Substitutions in a nanobody against a plectin/eS10 N-terminal domain

The starting design is a 119-residue nanobody (VHH) that lays its three CDR loops and part of its framework against a eukaryotic plectin/eS10 N-terminal domain-containing protein.

Target sequence: MPKEDRDKIHRYLFQEGVVVAKKDFNQPKHEEIDTKNLYVIKALQSLTSKGYVKTQFSWQYYYYTLTEAGVEYLRDYLHLPEHIVPGTYMQDRSATVRPQRRY

Starting design: EVQLLESGGGEVQPGGSLRLSCAASGFTVSSHAMSWYRQAPGKQREWVSVIAQKGLTVYAESVKGRFTISRDNAKNTLYLQMSSLRAEDTAVYYCAKFGVSEEFPGFYWGQGTLVTVKP

Folding the sequences together gives this model.
């Protein structure tokens, strides 16, 4: 698949932590990600095989959730700083932006 | 600060109905995928349902056709309408938003609400 489409999928997964996809390889577009539905399923299948995503399937739909290892992988893939976490990258501005130390 | 507060659990007879609520603060419910999970005594926490950011809903096989996930954006609240309840639905039910925390698997959780289905 094109790099641009893979990047879209990886960015969405990191930001949201969850992907829902219909098992329909002929659906031209994914409902949440601006790319082909087949590309989403294949990318998440690859990440699942590597332990970065957990896949649950029910009635024509895949439910994908990002694992802790997957968070670290996608942070490196997206070249993001270590203090950036899922959700914070998008709009979470509870805003005391100080990256706090670990305990 | 993300907070989730479940309510609406209780005791119900088989075939009965309950509606669970999850009041959310610190984020906008409609801007994220929101999920329900449940945990029966001695079992692992299991996924029940998800509502995606744009409104697509998906259910675990064991609850499909009996449970309905929904949200009220004006109240910033997630719901789980449960009907045709069975003994195997007895569990503590949690609403969830994805986020990285010290508690894997990376969800923010509420305290849970107990649903008991009794003969």
């Amino acid at each position: 698949m094109p790099k641009e489409d893979r990047d879209k999928i990886h960015r969405y997964l990191f930001q949201e932590g969850v992907v829902v996809a219909k098992k329909d390889f002929n659906q031209p577009k994914h409902e949440e990600i601006d790319t082909k539905n087949l590309y989403v399923i294949k990318a998440l299948q690859s990440l699942t095989s590597k332990g970065y995503v957990k896949t649950q399937f029910s009635w024509q739909y895949y439910y994908y959730t990002l694992t802790e290892a997957g968070v670290e992988y996608l942070r490196d893939y997206l070249h993001l700083p270590e203090h950036i976490v899922p959700g914070t990258y998008m709009q979470d501005r509870s805003a005391t932006v100080r990256p706090q130390r670990r305990y | 600060e993300v907070q989730l507060l479940e309510s609406g659990g209780g005791e119900v007879q088989p075939g009965g109905s309950l509606r669970l609520s999850c009041a959310a603060s610190g984020f906008t419910v409609s801007s994220h995928a929101m999920s329900w999970y449940r945990q029966a005594p001695g079992k692992q926490r299991e996924w029940v349902s998800v509502i995606a950011q744009k409104g697509l809903t998906v259910y675990a096989e064991s609850v499909k056709g009996r449970f309905t996930i929904s949200r009220d954006n004006a109240k910033n609240t997630l719901y789980l309408q449960m009907s045709s309840l069975r003994a195997e639905d007895t569990a503590v039910y949690y609403c969830a938003k994805f986020g990285v925390s010290e508690e894997f698997p990376g969800f923010y959780w509420g305290q849970g609400t107990l649903v008991t289905v009794k003969p």

All structures and outcomes here are computed rather than measured, with each effect judged by comparing predicted interfaces. Numbering runs sequentially along each chain and follows no antibody scheme. Residues belong to the binder unless marked as the target's.

Much of the interface rests on the target's strands. Ser35 and Tyr37 hydrogen-bond to target Tyr63, with Trp47 and Val50 packed against the same residue. Ala33 meets target Val18, while Val50, Ala52 and Leu56 cover target Val20, and Leu56 and Val58 lean on target Tyr61. Gln53 and Lys54 reach a loop at target Glu32. In CDR3, Phe98 lies against target Gly17 and Val100 against target Pro86. Each variant is made from, and compared with, the parent sequence, meaning the best design up to that point.

Val58→Pro, in CDR2, ranks worse than the starting design. The valine rests against target Tyr61, whereas the proline variant cannot be placed on the target with confidence. Proline lacks an amide hydrogen and restricts the backbone, so it may distort this stretch of the binder.

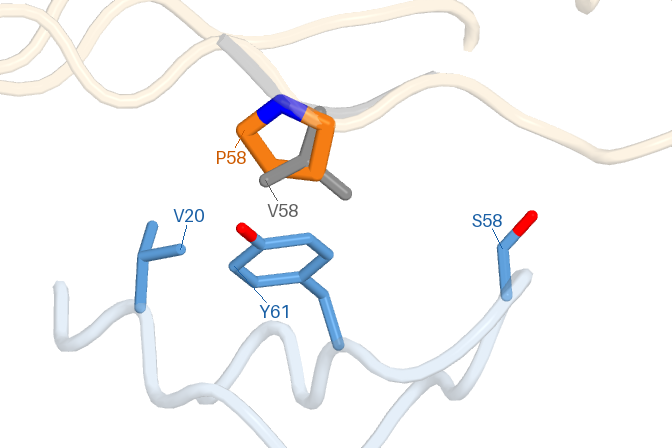
Val58→Pro laid onto the parent's pose near target Val20, Ser58 and Tyr61, with the old side chain gray, the new one orange and target residues blue. Only one of the repeated predictions is pictured each time, with dashes for its possible hydrogen bonds; only those that persist from model to model count as bonds in the text.

With Lys54→Ala + Pro105→Val, the modelled interface improves. In CDR2, Ala54 keeps the backbone hydrogen bond to target Glu32 and packs against target Glu31 and Glu32. In CDR3, where proline had no steady partner, Val105 reaches target Glu68 and Val71. The binder shifts, and Gln53 gains a hydrogen bond to target Tyr12. This comparison cannot divide the credit, and both substitutions enter the parent sequence.

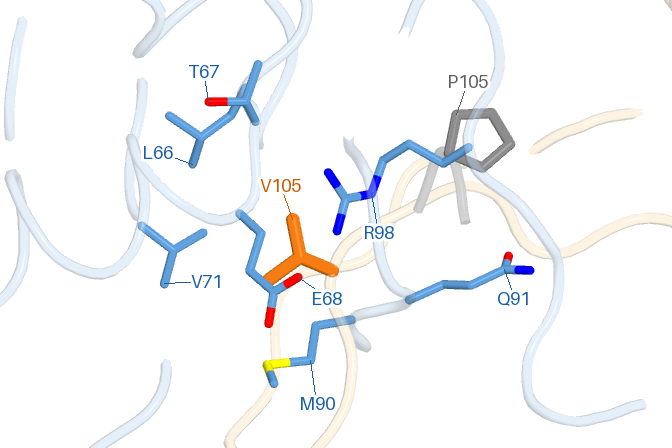
Pro105→Val near target Leu66, Glu68 and Val71, with the old binder laid onto the new pose.

Tyr59→Ser, in CDR2, scores above the parent sequence and is kept. Both residues hydrogen-bond to target Ser58 through the backbone, so the local contact does not explain the gain. The smaller side chain may let the binder settle differently: in the shifted pose, Tyr37 gains packing with target Tyr63, Phe98 with target Glu16, and Phe107 with target Val18.

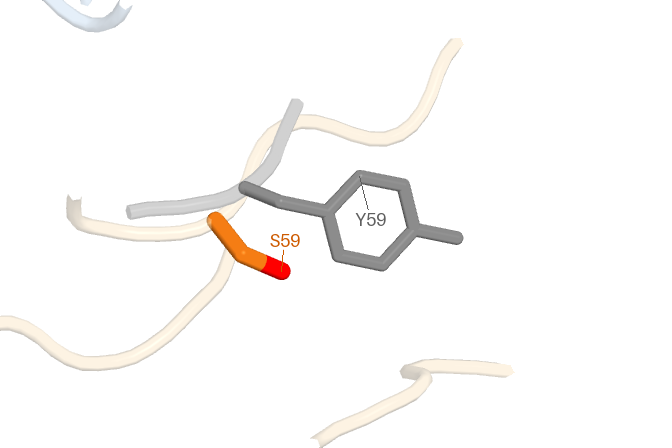
Tyr59→Ser, with no target residue close enough to be drawn.

Computed binding goes down sharply with Phe104→Val + Gly106→Leu. In the parent's CDR3, Phe104 lies against target Gln91, and Gly106 grazes target Gly87 and Thr88. The variant has no reliable pose. Losing the aromatic ring could matter, as could forcing a side chain into a place suited to glycine, but the two effects are not separated.

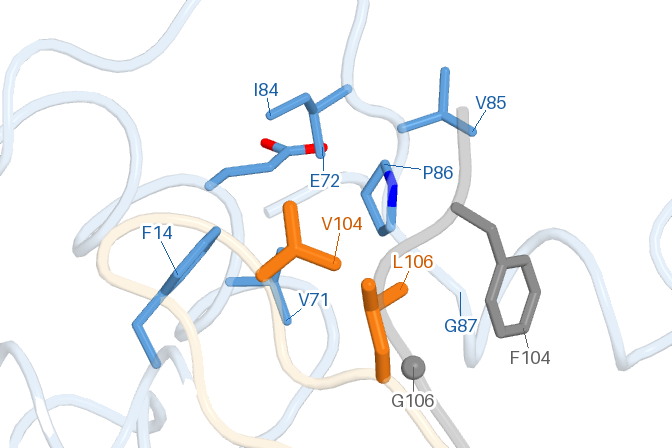
Phe104→Val + Gly106→Leu laid onto the parent's pose, near target Phe14, Val71 and Ile84 through Gly87.

Val58→Trp ranks far worse. The valine's contact with target Tyr61 gives way to a complex too uncertain to interpret. Tryptophan is probably too bulky here, and together with the proline result this suggests a site suited to a compact side chain on an undistorted backbone.

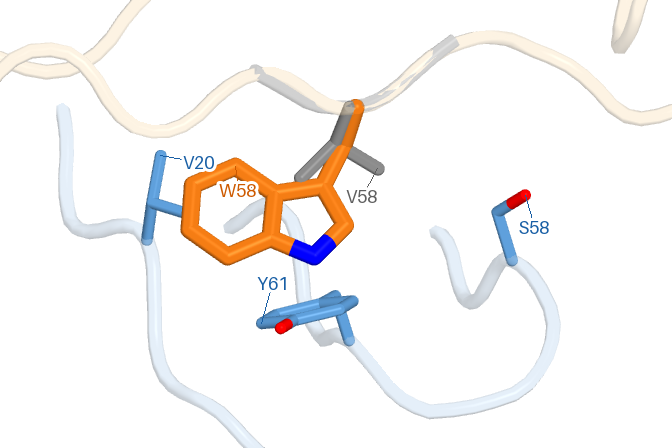
Val58→Trp laid onto the parent's pose beside target Val20, Ser58 and Tyr61.

The CDR3 substitution Phe107→Met is expected to reduce affinity greatly. Phenylalanine covers target Val18 and Thr65, while methionine only brushes target Tyr63 and Thr65. The binder moves, and framework Glu61 loses its hydrogen bond to the backbone of target Trp59. Although both side chains are hydrophobic, a flexible chain seems a poor replacement for a broad ring on these strands.

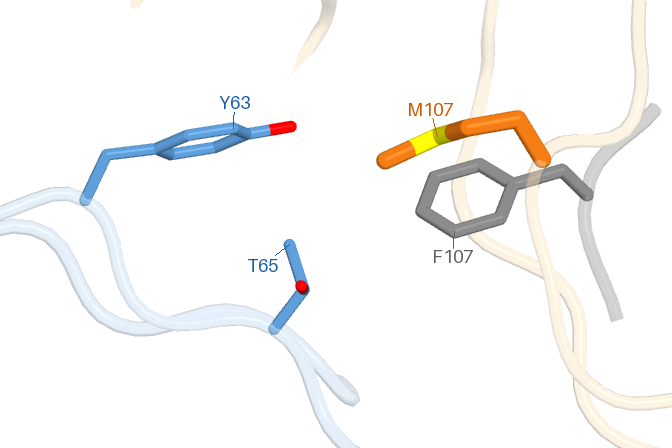
Phe107→Met near target Tyr63 and Thr65, with the old binder laid onto the new pose.

Glu102→Arg, also in CDR3, scores below the parent sequence. Glutamate skims target His83 and Ile84, and arginine makes equally faint contact with target Arg75 and Val85. The clearer losses lie elsewhere: Tyr37 no longer packs against target Tyr63, nor Phe98 against target Glu16, and the bond from Glu61 to target Trp59 disappears. The charge reversal may act by displacing the binder as a whole.

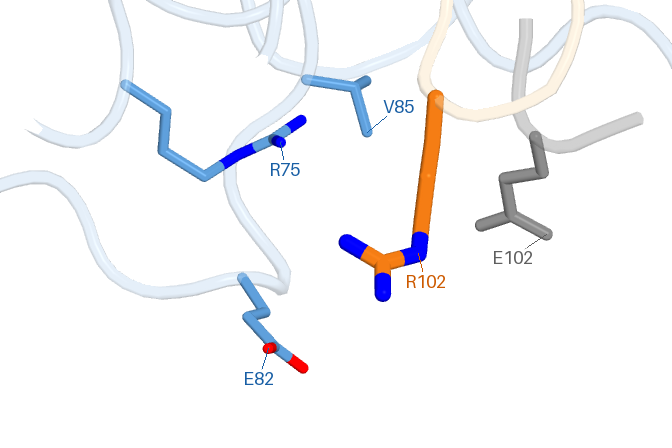
Glu102→Arg near target Arg75, Glu82 and Val85, with the old binder laid onto the new pose.

The modelled interface deteriorates severely with Gly106→Tyr + Phe107→Pro, and no dependable pose emerges. The pair puts a large ring where glycine lightly touched target Gly87 and Thr88, and removes the ring that covered target Val18 and Thr65. Either could be responsible, though the methionine variant already shows that position 107 is sensitive.

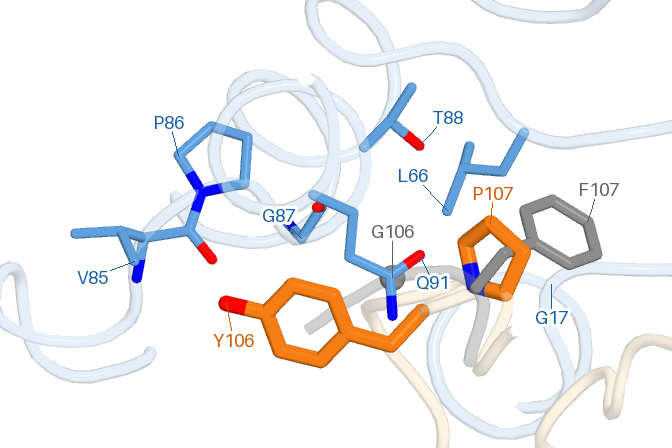
Gly106→Tyr + Phe107→Pro laid onto the parent's pose near target Gly17, Leu66, Gly87 and Thr88.

Val50→Lys + Val105→Ile falls far below the parent sequence and leaves the binder's placement uncertain. In the parent, Val50 of CDR2 sits on target Val20 and Tyr63. Val105 nestles among target Phe14, Val71 and Ile84, with main-chain hydrogen bonds to target Val85 and Gly87. Burying a lysine charge looks the more disruptive change, but this pair alone cannot establish that.

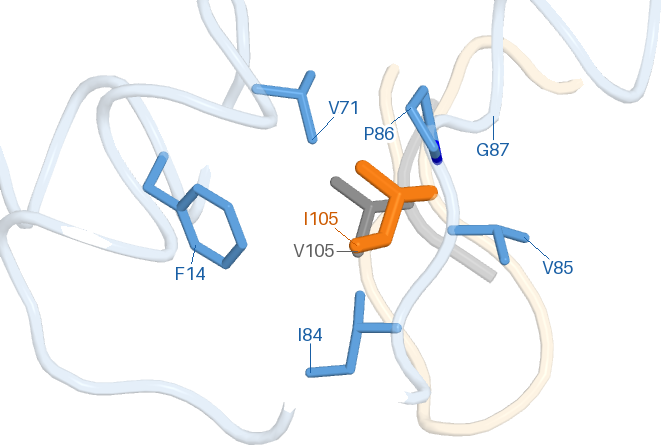
Val105→Ile laid onto the parent's pose among target Phe14, Val71 and Ile84 through Gly87.

Computed binding goes up with Val100→His, which is carried forward. Valine in the current pose packs against Phe14 and Gln15 of a target helix. Histidine stays against target Phe14 and adds a hydrogen bond to its backbone, something a valine side chain cannot do. That bond may outweigh the packing between Phe104 and target Gln91, which is lost as the pose adjusts.

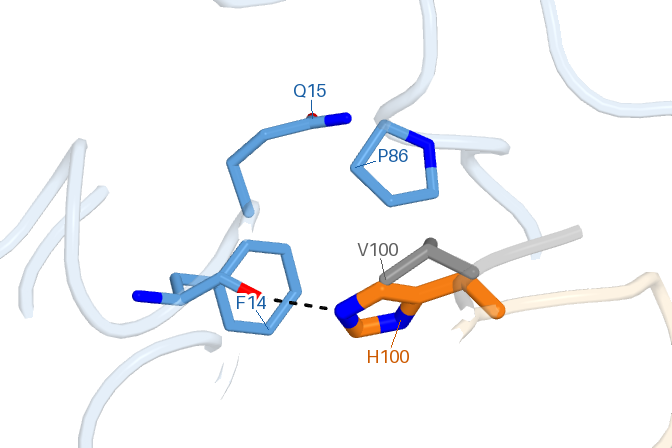
Val100→His near target Phe14, Gln15 and Pro86, with the old binder laid onto the new pose.

Gln53→Arg + His100→Val ranks worse. In CDR2, Gln53 hydrogen-bonds to target Tyr12 and packs against target Glu32, whereas arginine makes only a backbone hydrogen bond to the latter. The restored Val100 loses histidine's bond and scarcely reaches target Phe14. Undoing the previous gain is a plausible cause, although arginine may contribute.

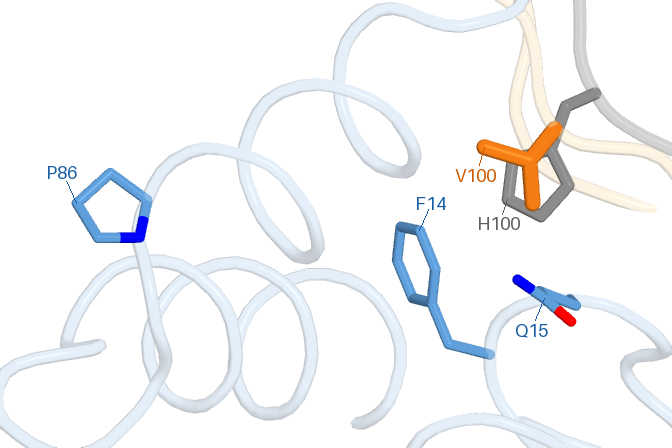
His100→Val beside target Phe14, Gln15 and Pro86.

Gln53→Leu leaves computed binding about the same. Leucine gives up the hydrogen bond to target Tyr12, but still packs against target Glu32 and makes a backbone hydrogen bond to it. Leu56 slips off target Val20 as the pose changes. The bond to target Tyr12 thus appears replaceable, though the parent sequence retains glutamine.

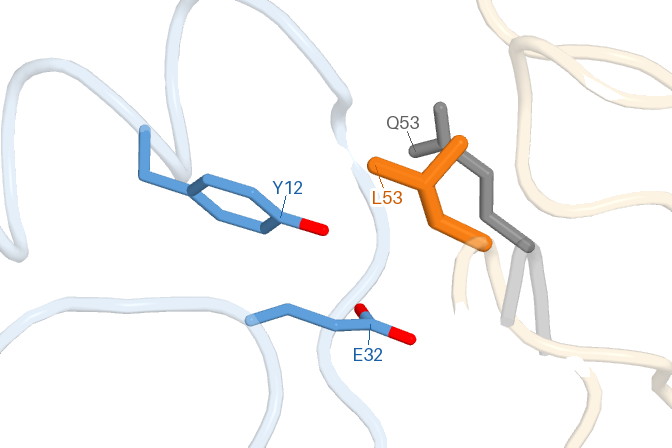
Gln53→Leu beside target Tyr12 and Glu32.

Leu56→Thr, in CDR2, is expected to enhance affinity and joins the parent sequence. Leucine contacts target Val20 and Tyr61. In a shifted pose, threonine keeps the tyrosine contact and adds a hydrogen bond to target Glu31. With both a methyl and a hydroxyl group, it seems well matched to this boundary between an aromatic surface and an acidic loop.

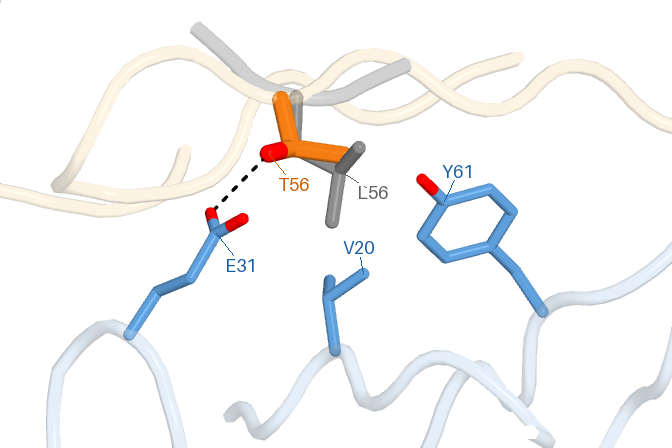
Leu56→Thr among target Val20, Glu31 and Tyr61.

Glu102→Asp scores level with the parent sequence and is not adopted. The pose moves, but neither residue holds a steady contact with the target. Shortening this side chain while preserving its charge appears harmless, in contrast to the earlier arginine.

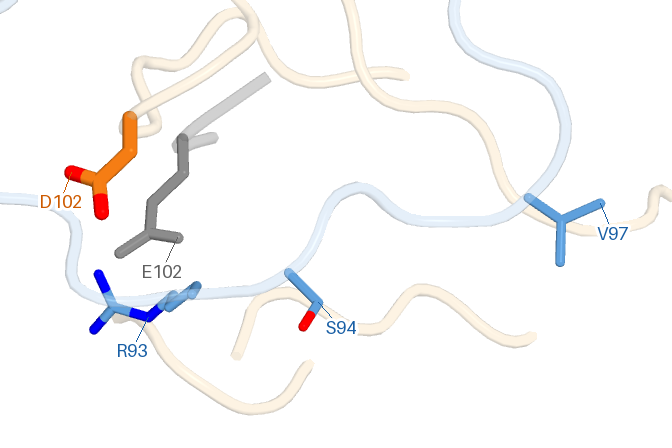
Glu102→Asp with target Arg93, Ser94 and Val97.

With His100→Ile, the modelled interface deteriorates greatly. Histidine now packs against target Phe14 and Gln15 and hydrogen-bonds to the backbone of each, while isoleucine contacts target Val71 instead. As the binder shifts, Phe98 trades target Gln15 and Glu16 for target Val18, and Tyr37 loses its packing against target Tyr63. The likely lesson is that hydrophobic contact cannot replace histidine's polar hold on this helix.

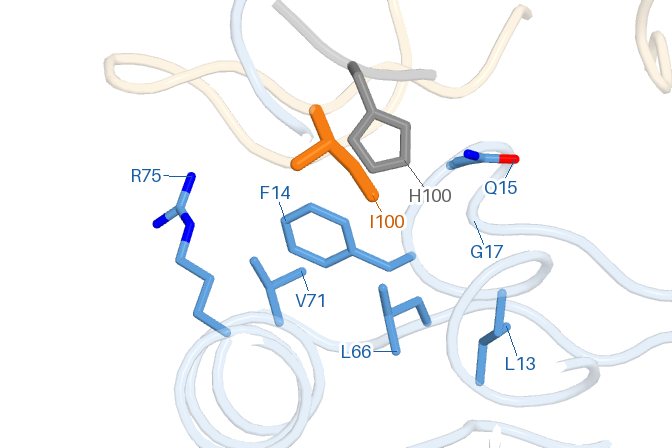
His100→Ile near target Phe14, Gln15, Gly17 and Val71.

Gln53→Arg + Glu102→Pro ranks about the same, so the parent sequence stands. Arginine replaces the hydrogen bond to target Tyr12 with packing, and makes a salt bridge to target Glu16 and a backbone hydrogen bond to target Glu32. Pro102 just reaches target His83, where glutamate had no steady partner. The new contacts bring no net gain, though opposing effects could be cancelling. Since Arg53 is tolerated here, the loss of His100 becomes the likelier cause of the earlier decline with Gln53→Arg + His100→Val.

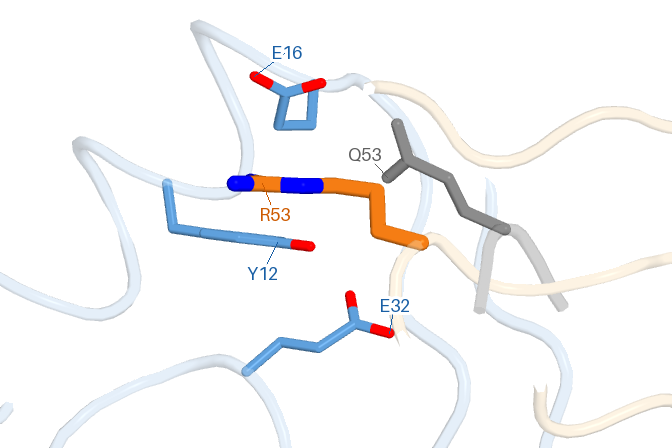
Gln53→Arg beside target Tyr12, Glu16 and Glu32.

Val105→Leu scores far below the parent sequence. Both residues contact target Val71, but with leucine the pose shifts and His100 loses its hydrogen bond to the backbone of target Phe14. Leucine branches one carbon farther from the backbone than valine, and that shape may push CDR3 out of position.

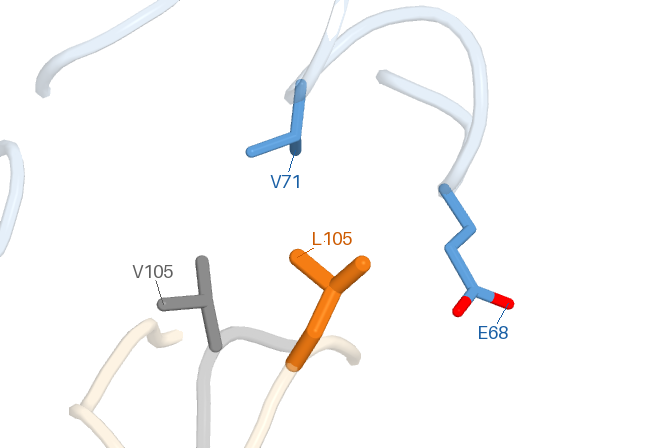
Val105→Leu near target Glu68 and Val71, with the old binder laid onto the new pose.

Predicted affinity is essentially unchanged by Val105→Ile, and valine stays. Isoleucine preserves the contact with target Val71 and adds one with target Phe14. It has leucine's size but branches at the β-carbon like valine, suggesting that shape matters more than volume here. Its tolerance also points toward Lys50 as the problem in Val50→Lys + Val105→Ile, although the parent sequence has since changed.

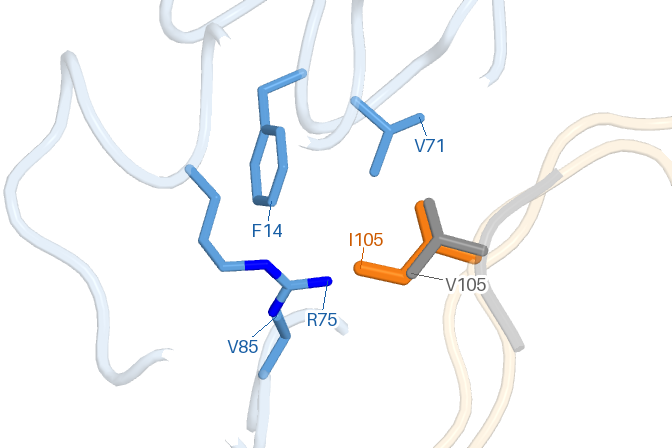
Val105→Ile among target Phe14, Val71, Arg75 and Val85.

Computed binding goes down with Val105→Pro, a return to the starting residue. Proline meets target Glu68 in place of target Val71. Phe98 gains target Pro86 but leaves target Gln15 and Val71, and His100 loses its bond to the backbone of target Phe14. This single reversal supports the inference that valine contributed to the gain from Lys54→Ala + Pro105→Val.

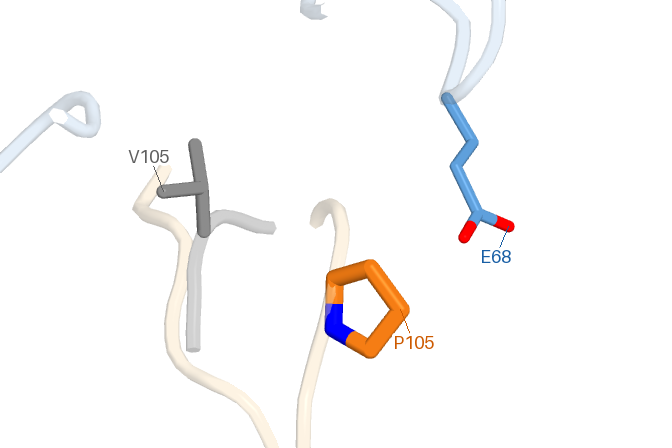
Val105→Pro beside target Glu68, with the old binder laid onto the new pose.

The best design overall carries Lys54→Ala + Leu56→Thr + Tyr59→Ser + Val100→His + Pro105→Val. It ranks far better than the start, and its interface is predicted with confidence.

Final design: EVQLLESGGGEVQPGGSLRLSCAASGFTVSSHAMSWYRQAPGKQREWVSVIAQAGTTVSAESVKGRFTISRDNAKNTLYLQMSSLRAEDTAVYYCAKFGHSEEFVGFYWGQGTLVTVKP

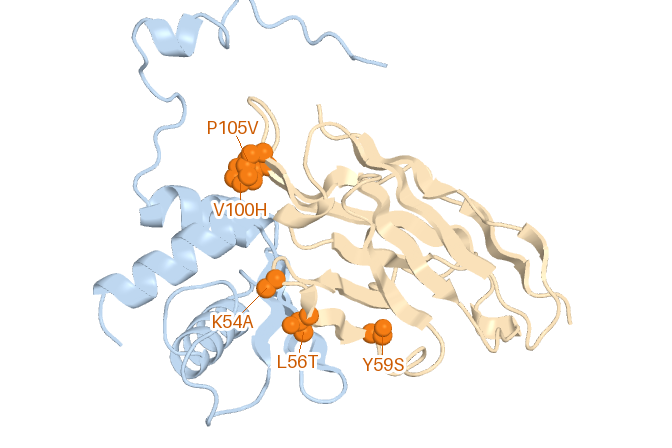
The whole final complex, with the target pale blue, the binder pale orange and the side chains that differ from the start as orange spheres.

Against this target, the predictions favor a binder that covers the strands with closely fitted nonpolar side chains. Compact residues at positions 33, 50, 52 and 58 and aromatic rings at 47 and 107 together meet target Val18, Val20, Tyr61, Tyr63 and Thr65, while Ser35 and Tyr37 hydrogen-bond to target Tyr63. Of these, Val58 and Phe107 have the support of single substitutions, and the rest are inferred mainly from contacts. Around this core, the favored residues are small and polar: threonine at 56 to reach target Glu31, and serine at 59, whose backbone bonds to target Ser58. Ala54 holds target Glu32 through a backbone bond, and position 53 allows some variety.

On the helical side, the predictions favor Phe98 spread across target Gln15 through Gly17, Leu66 and Val71, histidine at 100 to bond with the backbone of target Phe14 and Gln15, and β-branched valine or isoleucine at 105 against target Val71. They argue against proline or tryptophan at 58, an aliphatic residue at 100, arginine at 102, leucine or proline at 105, and methionine at 107. On the weaker evidence of paired substitutions, they also discourage lysine at 50, loss of the ring at 104, and bulky replacements for Gly106.